The target is a CdiI immunity protein domain-containing protein from Bacillaceae.

Target sequence: MKIKEEFKYLKYFYDGYYNQSYDDTLDDRFIDFKDLENDWWIQKLREDIRKLEQVFIQEDIEKWIEIEALVHEDSLRYLPFSFGEEFIKTAKRHLF

Starting antibody Fv: VH: QVQLQESGPGLVKPSETLSLTCTVSGFTSPNYWDHWVRQAPGKGLEWLGVINKRGVHRYNTPFTSRLTISVDTSKNQFSLKLSSVTAADTAVYYCARSEDEAMVHWGQGTLVTVSS VL: EIVLTQSPDFQSVTPKEKVTITCRASQSVETYLHWYQQKPDQSPKLLIKHASQLHSGIPSRFSGSGSGTDFTLTINSLEAEDAATYYCQQGFMYPYTFGQGTKLEIK

Folding the sequences together gives this model.
Amino acid sequence: MKIKEEFKYLKYFYDGYYNQSYDDTLDDRFIDFKDLENDWWIQKLREDIRKLEQVFIQEDIEKWIEIEALVHEDSLRYLPFSFGEEFIKTAKRHLF
Amino acid sequence: QVQLQESGPGLVKPSETLSLTCTVSGFTSPNYWDHWVRQAPGKGLEWLGVINKRGVHRYNTPFTSRLTISVDTSKNQFSLKLSSVTAADTAVYYCARSEDEAMVHWGQGTLVTVSS
Amino acid sequence: EIVLTQSPDFQSVTPKEKVTITCRASQSVETYLHWYQQKPDQSPKLLIKHASQLHSGIPSRFSGSGSGTDFTLTINSLEAEDAATYYCQQGFMYPYTFGQGTKLEIK
């Protein structure tokens, strides 16, 4: 499966909500996503977060780099592996 | 009951900015989304955009360069500005509030005519 | 963007008859399809939300069905007060879109 198809809802989140580098928190962006998107989109993002967590736990750095390239394509925000734990924890706090 | 009311000038000159305010009164769910919808004379409904209480917004594609939707929660108001108007922007403008993606509450609508 | 196509555009109907209006989406909207009624010189009024859920205060002669791309609004035993234009609207993905409308008149 291509990375673009496998993580397309994570990319959607980056493209529409987590794309600026100004003074806002990741928490606020997940809150905004949850506030504006219907349950179908929320479930799809949950699925991508679960997949991302597995990549993080397995320490699959090569795949992580591909995921970051995807989400950074149209966003000013990054997803380095060193941020992975905080990103996943924050996503779980709001979405699960 | 939630009530919405549009206010603003009914006549706007071409190339100027159309500006409307929607005032919301009554008890509302803490989870709501505020929309602008318009209807040209004799035509169907056209969704313009949405904003939440924190100011996060989405606009319909053809309006992204001309449309600004804003919220002032301290006054229970949200607003519309549409710049560089032409006769094609003549329409009845509705504000609406959605809960669960459906627009449950609608204002009465206000006609805005773009004419010299 | 998701295009909603309603059928018919116009229908003249005898009171007490059953009326069916369809809405077809250019791609799946799941069940995030809503129906509105608009009488002349009035704002739209929500009838059905999420394809089949009758909104509070709407008469039970109105019903909705469908999922995915094909949706139906049904009026069982039309009344004179049902003369209006009917719109479907998808709330699945931005930008939200409306169907072109179906105008019902009473014979």
């Amino acid at each position: 499966m291509k990375i673009k198809e496998e993580f397309k809802y994570l990319k959607y989140f980056y493209d529409g909500y987590y794309n600026q580098s100004y003074d806002d928190t990741l928490d606020d962006r997940f809150i905004d996503f949850k506030d504006l998107e219907n349950d179908w989109w929320i479930q799809k993002l949950r699925e991508d977060i679960r997949k991302l967590e597995q990549v993080f736990i397995q320490e699959d750095i090569e795949k992580w780099i591909e995921i970051e390239a995807l989400v950074h394509e149209d966003s000013l925000r990054y997803l380095p592996f060193s941020f992975g734990e905080e990103f996943i924890k924050t996503a779980k706090r709001h979405l699960f | 009951q939630v009530q919405l009311q549009e206010s603003g000038p009914g006549l706007v000159k071409p190339s100027e900015t159309l500006s409307l305010t929607c005032t919301v009164s009554g008890f509302t769910s803490p989870n709501y989304w505020d929309h602008w919808v318009r209807q040209a004379p004799g035509k169907g409904l056209e969704w313009l955009g949405v904003i939440n209480k924190r100011g996060v917004h989405r606009y319909n594609t053809p309006f992204t360069s001309r449309l600004t939707i804003s919220v002032d929660t301290s006054k229970n108001q949200f607003s519309l500005k549409l710049s560089s108007v032409t006769a094609a922007d003549t329409a009845v403008y509705y504000c609406a509030r959605s809960e669960d993606e459906a627009m449950v509450h609608w204002g009465q609508g206000t006609l805005v005519t773009v004419s010299s | 963007e998701i295009v909603l196509t309603q059928s018919p555009d116009f229908q003249s109907v005898t009171p007490k008859e059953k009326v069916t209006i369809t809405c077809r989406a250019s791609q799946s909207v799941e069940t995030y399809l809503h129906w509105y009624q608009q009488k002349p010189d009035q704002s739209p009024k929500l009838l059905i939300k999420h394809a089949s859920q009758l909104h509070s205060g709407i008469p039970s002669r109105f019903s909705g069905s469908g999922s995915g791309t094909d949706f139906t609004l049904t009026i069982n035993s039309l009344e004179a007060e049902d003369a209006a234009t009917y719109y479907c609207q998808q709330g699945f993905m931005y930008p939200y879109t409306f169907g072109q409308g179906t105008k019902l008149e009473i014979k």

All structures described here, and all gains, losses and neutral effects, are computed estimates rather than measurements.

The first mutant is L:p.Tyr32Leu/L:p.Gly91Thr, and its predicted consequence for complex formation is a large loss. (H: and L: mark the binder's heavy and light chains, target residues have no prefix, and each chain is numbered sequentially.) Initially, L:Tyr32 in CDR-L1 lies against Asn38 and Trp40 and hydrogen-bonds to the Trp40 backbone, while the backbone of L:Gly91 in CDR-L3 bonds to Asn38. The mutant cannot be placed reliably on the target, so contacts do not explain the loss. The starting design remains the incumbent, the best so far.

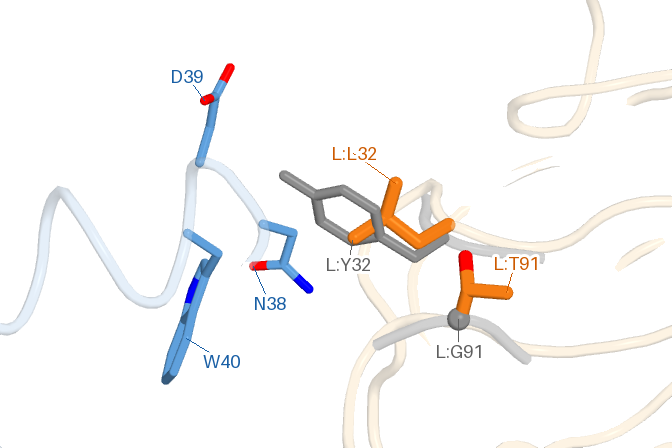
L:p.Tyr32Leu/L:p.Gly91Thr, with old side chains in gray, new ones in orange, and target Asn38, Asp39 and Trp40 in blue. The close-ups each come from a single predicted structure, whose polar contacts are dashed; a bond that most other predictions lack is treated as absent in the text.

With H:p.Val56Ala/L:p.Met93Gln in place, the binder is predicted to bind far better, and this mutant becomes the incumbent. H:Ala56 in CDR-H2 touches Asp32 and Leu36 as valine did, and L:Gln93 in CDR-L3 takes over the contact with Trp41. Nearby, H:Asn52 gains a hydrogen bond to Asp35. The smaller alanine may let CDR-H2 settle against this acidic helix, but neither substitution is tested alone.

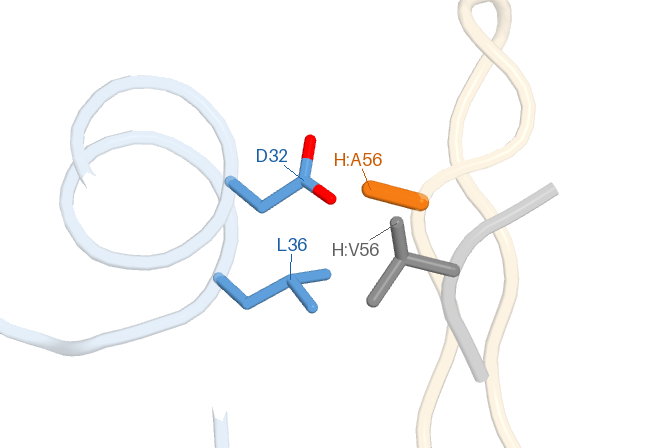
H:p.Val56Ala beside target Asp32 and Leu36.

Mutant L:p.Phe92Asn is classed as strongly affinity-lowering in the prediction and is set aside. Both residues at this CDR-L3 position make backbone hydrogen bonds to Asn38 and Trp41, but only phenylalanine rests against Trp40 and Trp41. Asparagine adds a hydrogen bond to Asn38, which apparently cannot make up for uncovering the nonpolar tryptophan rings.

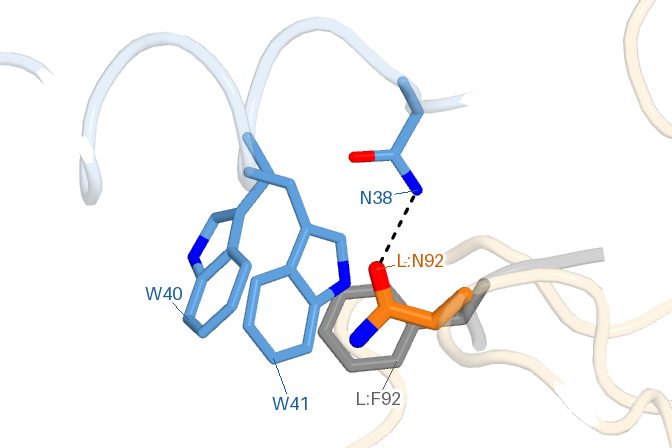
L:p.Phe92Asn with target Asn38, Trp40 and Trp41.

For H:p.Arg54Lys/L:p.Tyr32Leu, predicted affinity falls far below that of the incumbent. H:Arg54 in CDR-H2 touches Ile31 and forms salt bridges with Asp32 and Asp35, while L:Tyr32 contacts Asn38 and Trp40. Lysine keeps the charge but lacks arginine's broad hydrogen-bonding group. With no dependable model of the mutant complex the cause stays open, although L:Leu32 has now appeared in two large losses.

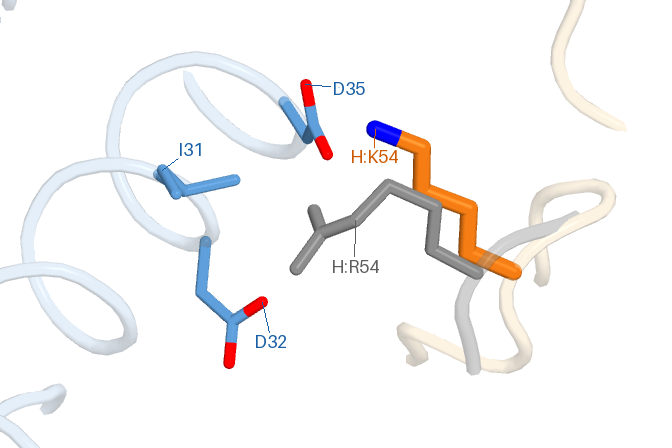
H:p.Arg54Lys near target Ile31, Asp32 and Asp35.

If L:p.Tyr32Asn is introduced, the binder is expected to be about as tight a partner as before, and the incumbent stays. Asparagine only grazes Asn38 and gives up the Trp40 contact. The H:Arg54 salt bridge to Asp32 and the L:Phe92 backbone bond to Asn38 also disappear, while H:Ala56 reaches Asp35 and H:Arg58 leans on Gly16 and Tyr17. These shifts may offset one another, and the tyrosine ring appears dispensable.

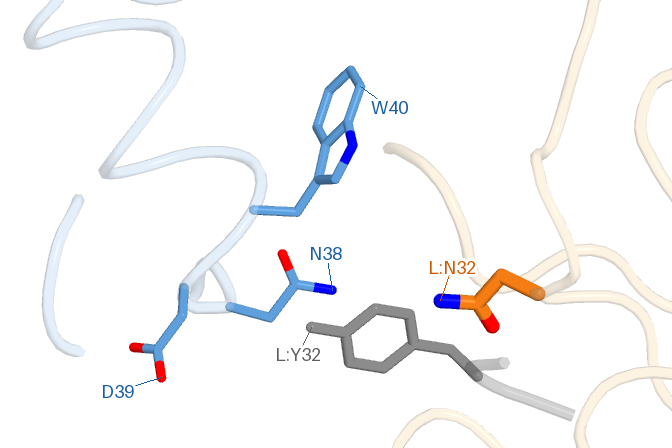
L:p.Tyr32Asn with target Asn38, Asp39 and Trp40.

Computationally, the binder carrying L:p.Tyr32Met/L:p.Gly91Thr binds more favorably than the incumbent and replaces it. L:Met32 keeps the packing against Asn38 but not Trp40, and L:Thr91 only brushes Asn38, as glycine did, so the contacts do not account for the gain. Since threonine is accommodated here, the first mutant's loss more likely stems from leucine, whose branched shape may fit less readily than flexible methionine. The two backgrounds differ, however.

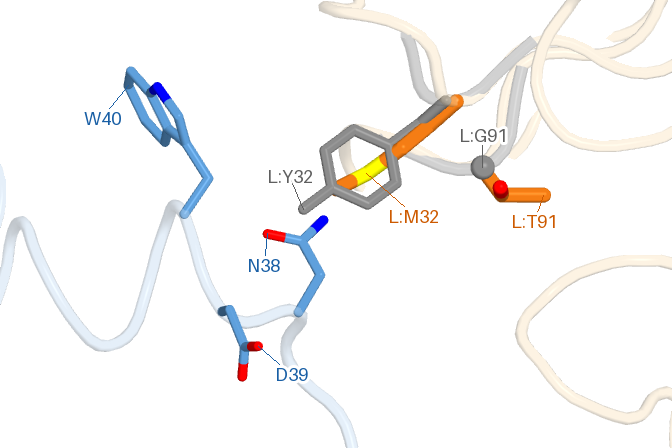
L:p.Tyr32Met/L:p.Gly91Thr beside target Asn38, Asp39 and Trp40.

For H:p.Asn52His/H:p.Glu101Leu, the predicted consequence for complex formation is a large loss. In the incumbent, H:Asn52 in CDR-H2 makes marginal contact with Asp35, as does H:Glu101 in CDR-H3 with Asn38. The mutant yields no trustworthy bound arrangement. Histidine might crowd the helix, or leucine might suit its polar surroundings poorly, but the effects cannot be separated.

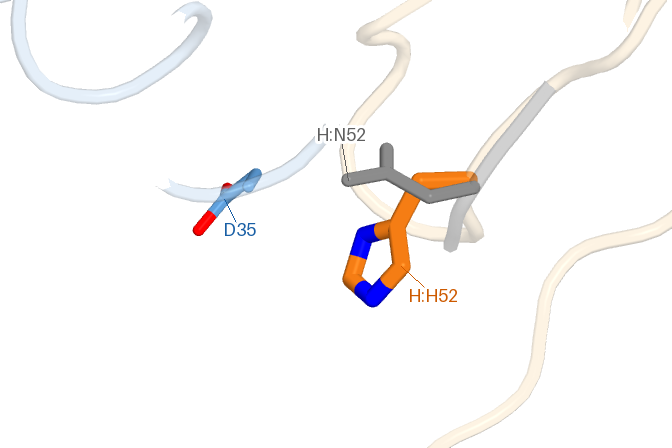
H:p.Asn52His, overlaid on the earlier design's pose, with target Asp35.

With L:p.Phe92Val in place, the binder is predicted to bind far worse. The incumbent's phenylalanine covers Trp40 and Trp41 while its backbone bonds to Asn38 and Trp41; how the valine mutant would sit is uncertain. Taken with the asparagine result, this suggests that the site needs the reach and flat face of a ring, which a short nonpolar side chain cannot supply.

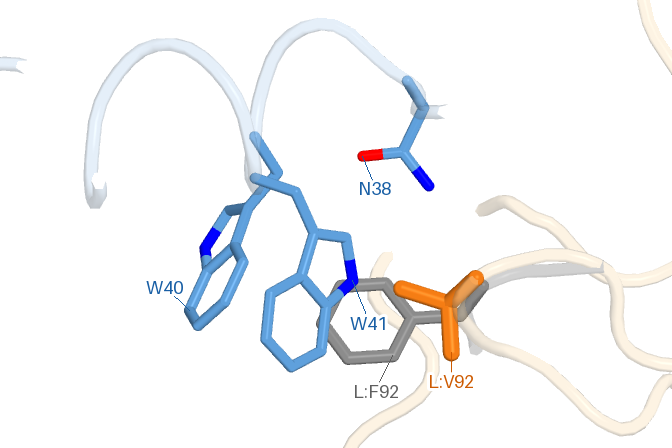
L:p.Phe92Val, overlaid on the earlier design's pose, with target Asn38, Trp40 and Trp41.

Mutant H:p.Trp33Asn is classed as affinity-enhancing in the prediction and is carried forward. This CDR-H1 position hydrogen-bonds to the Asp35 backbone with either residue. New packing appears in neighboring CDR-H2, where H:Val50 meets Leu36, H:Asn52 meets Asp35 and H:Arg54 meets Asp28. Removing the bulky indole plausibly lets that loop approach the helix without sacrificing the hydrogen bond.

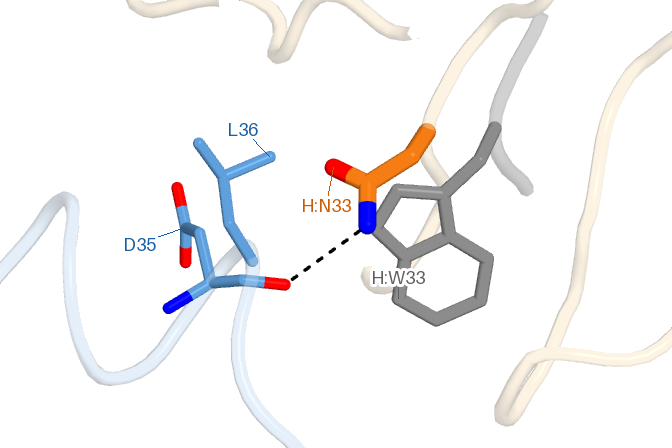
H:p.Trp33Asn next to target Asp35 and Leu36.

For H:p.Asn33Tyr/H:p.Glu101Ser, computed affinity decreases relative to the incumbent. H:Tyr33 keeps the backbone bond and presses against Asp35 and Leu36, whereas H:Ser101 loses glutamate's contact with Asn38. H:Val50 leaves Leu36, and H:Asn52 loses its bond to Asp32 and its packing on Asp35. A new H:Arg54 salt bridge to Asp35 and added packing by H:Ala56 and H:Arg58 seem not to compensate. Renewed bulk at H:33 may be responsible, though serine could contribute.

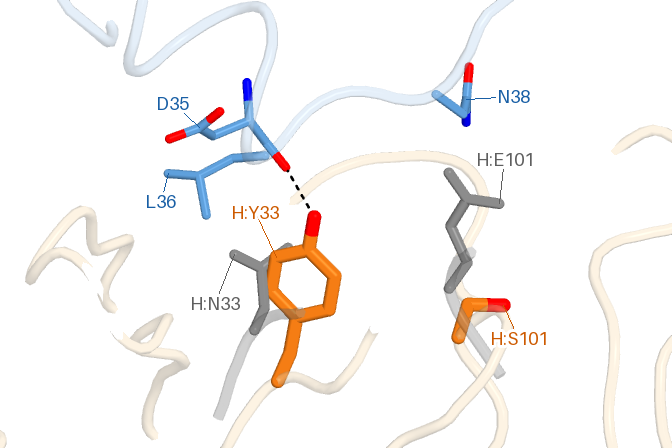
H:p.Asn33Tyr/H:p.Glu101Ser with target Asp35, Leu36 and Asn38.

If L:p.Glu30Tyr/L:p.Gln93Tyr is built in, the target is expected to find the binder an essentially unchanged partner, so the incumbent is retained. L:Tyr30 in CDR-L1 lies against Trp40 and L:Tyr93 against Trp41, just as their predecessors do, and L:Phe92 regains contact with Trp41. Further rings around the tryptophans thus bring no evident benefit, at least as a pair.

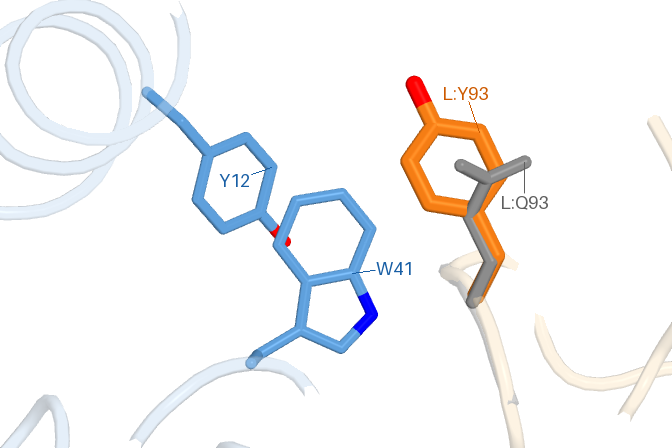
L:p.Gln93Tyr near target Tyr12 and Trp41.

Computationally, the binder carrying L:p.Tyr94Trp binds comparably to the incumbent and does not displace it. Either ring at this CDR-L3 position lies across Leu36 and Glu37. Tryptophan exchanges the hydrogen bond to the Leu36 backbone for one to Glu37, and H:Arg58 gains packing against Tyr17. The preserved aromatic contact probably explains the tolerance.

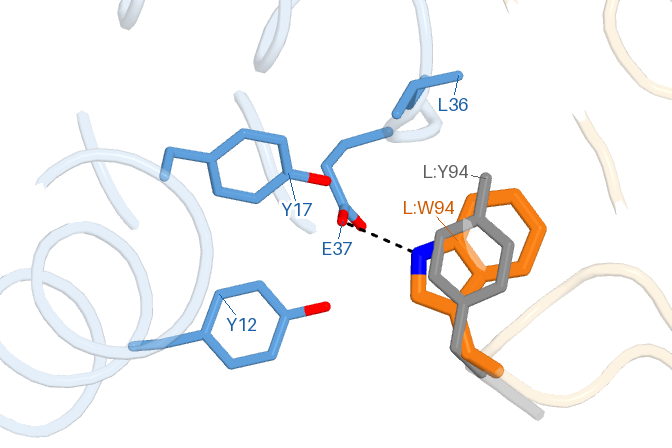
L:p.Tyr94Trp among target Tyr12, Tyr17, Leu36 and Glu37.

The modelled consequence of H:p.Asn52Tyr/H:p.Arg54Tyr for complex formation is a large loss. In the incumbent, H:Asn52 hydrogen-bonds to Asp32 and Asp35, and H:Arg54 forms salt bridges with Asp28 and Asp32 despite the nearby positive charge of Arg29. No reliable complex emerges for the mutant. Two bulky, neutral rings are presumably a poor match for this row of carboxylates, though their separate effects are unknown.

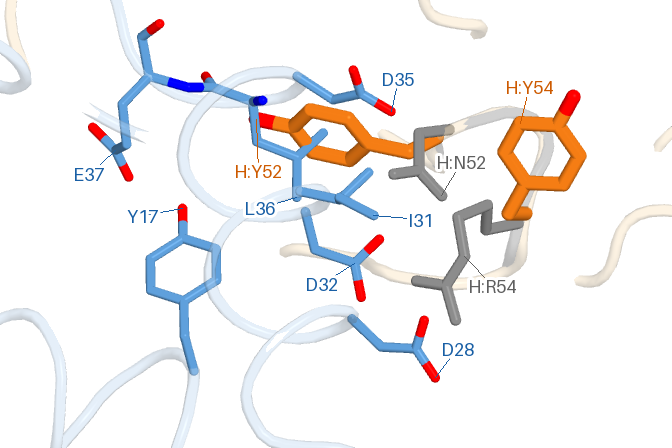
H:p.Asn52Tyr/H:p.Arg54Tyr, overlaid on the earlier design's pose, with target residues including Asp28, Asp32 and Asp35.

With L:p.Tyr94Asn in place, the binder is expected to bind less well. Asparagine hydrogen-bonds to Glu37 but loses both the Leu36 backbone bond and the packing against Leu36 and Glu37. Tryptophan makes the same exchange of hydrogen bonds without penalty, which points to the missing packing as the likely cause.

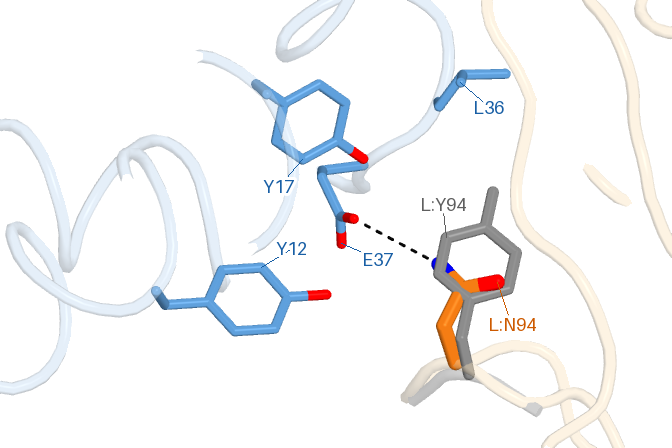
L:p.Tyr94Asn among target Tyr12, Tyr17, Leu36 and Glu37.

Mutant H:p.Asn52Arg/L:p.Glu30Tyr is predicted to be strongly affinity-lowering. H:Arg52 forms a salt bridge with Asp35 in place of asparagine's hydrogen bonds to Asp32 and Asp35, while L:Tyr30 maintains the Trp40 contact. H:Ala56 gains Leu36, but H:Arg54 no longer packs against Asp28, nor H:Glu101 against Asn38. Because L:Tyr30 is tolerated in another pairing, arginine is the likelier cause, perhaps being too long for the site despite its complementary charge.

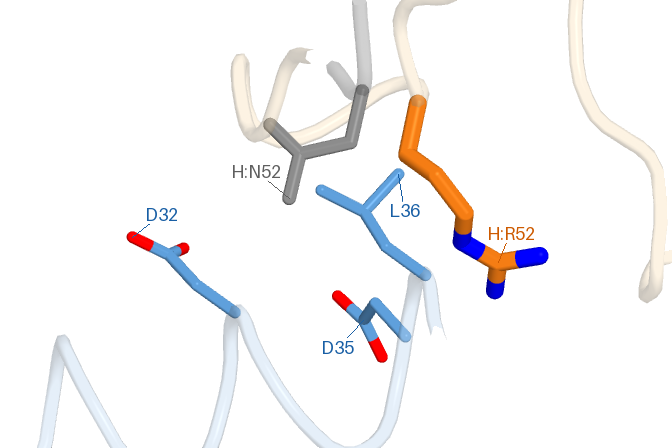
H:p.Asn52Arg beside target Asp32, Asp35 and Leu36.

For H:p.Arg58Tyr, predicted affinity roughly matches that of the incumbent, which is kept. H:Arg58 in CDR-H2 hydrogen-bonds to Tyr12 and Tyr17 and forms a salt bridge with Glu37, whereas tyrosine makes no persistent contact with the target. The contacts do not explain this neutral result; possibly those polar bonds only just repay the cost of removing water from the charged groups.

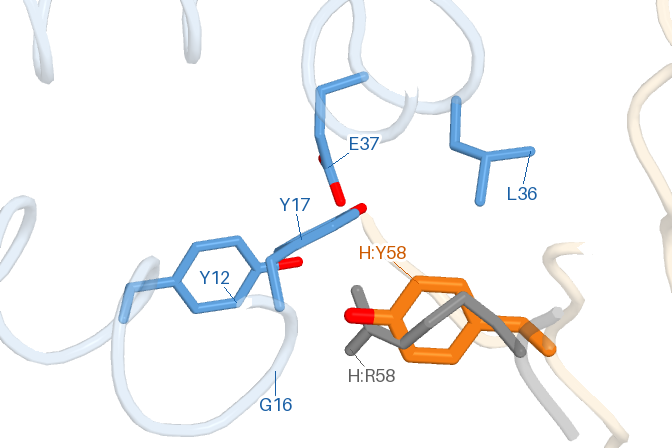
H:p.Arg58Tyr with target residues including Tyr12, Tyr17 and Glu37.

The best design overall carries H:p.Trp33Asn/H:p.Val56Ala/L:p.Tyr32Met/L:p.Gly91Thr/L:p.Met93Gln. It is predicted to bind far better than the starting design, and its interface is modelled with confidence.

Final sequence: VH: QVQLQESGPGLVKPSETLSLTCTVSGFTSPNYNDHWVRQAPGKGLEWLGVINKRGAHRYNTPFTSRLTISVDTSKNQFSLKLSSVTAADTAVYYCARSEDEAMVHWGQGTLVTVSS VL: EIVLTQSPDFQSVTPKEKVTITCRASQSVETMLHWYQQKPDQSPKLLIKHASQLHSGIPSRFSGSGSGTDFTLTINSLEAEDAATYYCQQTFQYPYTFGQGTKLEIK

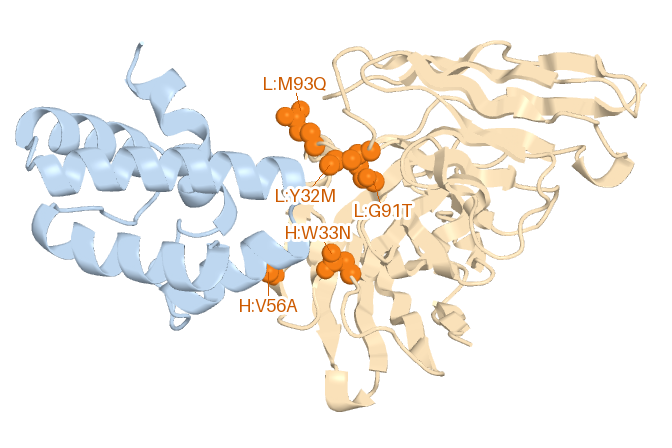
The whole final complex, with the target in pale blue, the binder in pale orange and side chains that differ from the start as orange spheres.

The predictions favor compact heavy-chain residues against the target's acidic helix. Asparagine at H:33 keeps the bond to the Asp35 backbone with little bulk, and is the only gain traced to a single substitution. H:Asn52 bonds to Asp32 and Asp35, and H:Arg54 pairs with Asp28 and Asp32. Every mutant altering either fares far worse, although each carries two substitutions. H:Ala56 is favored jointly with L:Gln93.

On the light chain, the predictions favor phenylalanine at L:92, against Trp40 and with its backbone bonded to Asn38 and Trp41, and tyrosine or tryptophan at L:94, over Leu36 and Glu37. L:Met32 and L:Thr91 are favored together beside Asn38, while H:58 and the pair L:30 and L:93 accept tyrosine without benefit. The predictions argue against small side chains at L:92 or L:94 and, less directly, against leucine at L:32 and larger residues at H:33 or H:52, even where these add a contact or a salt bridge.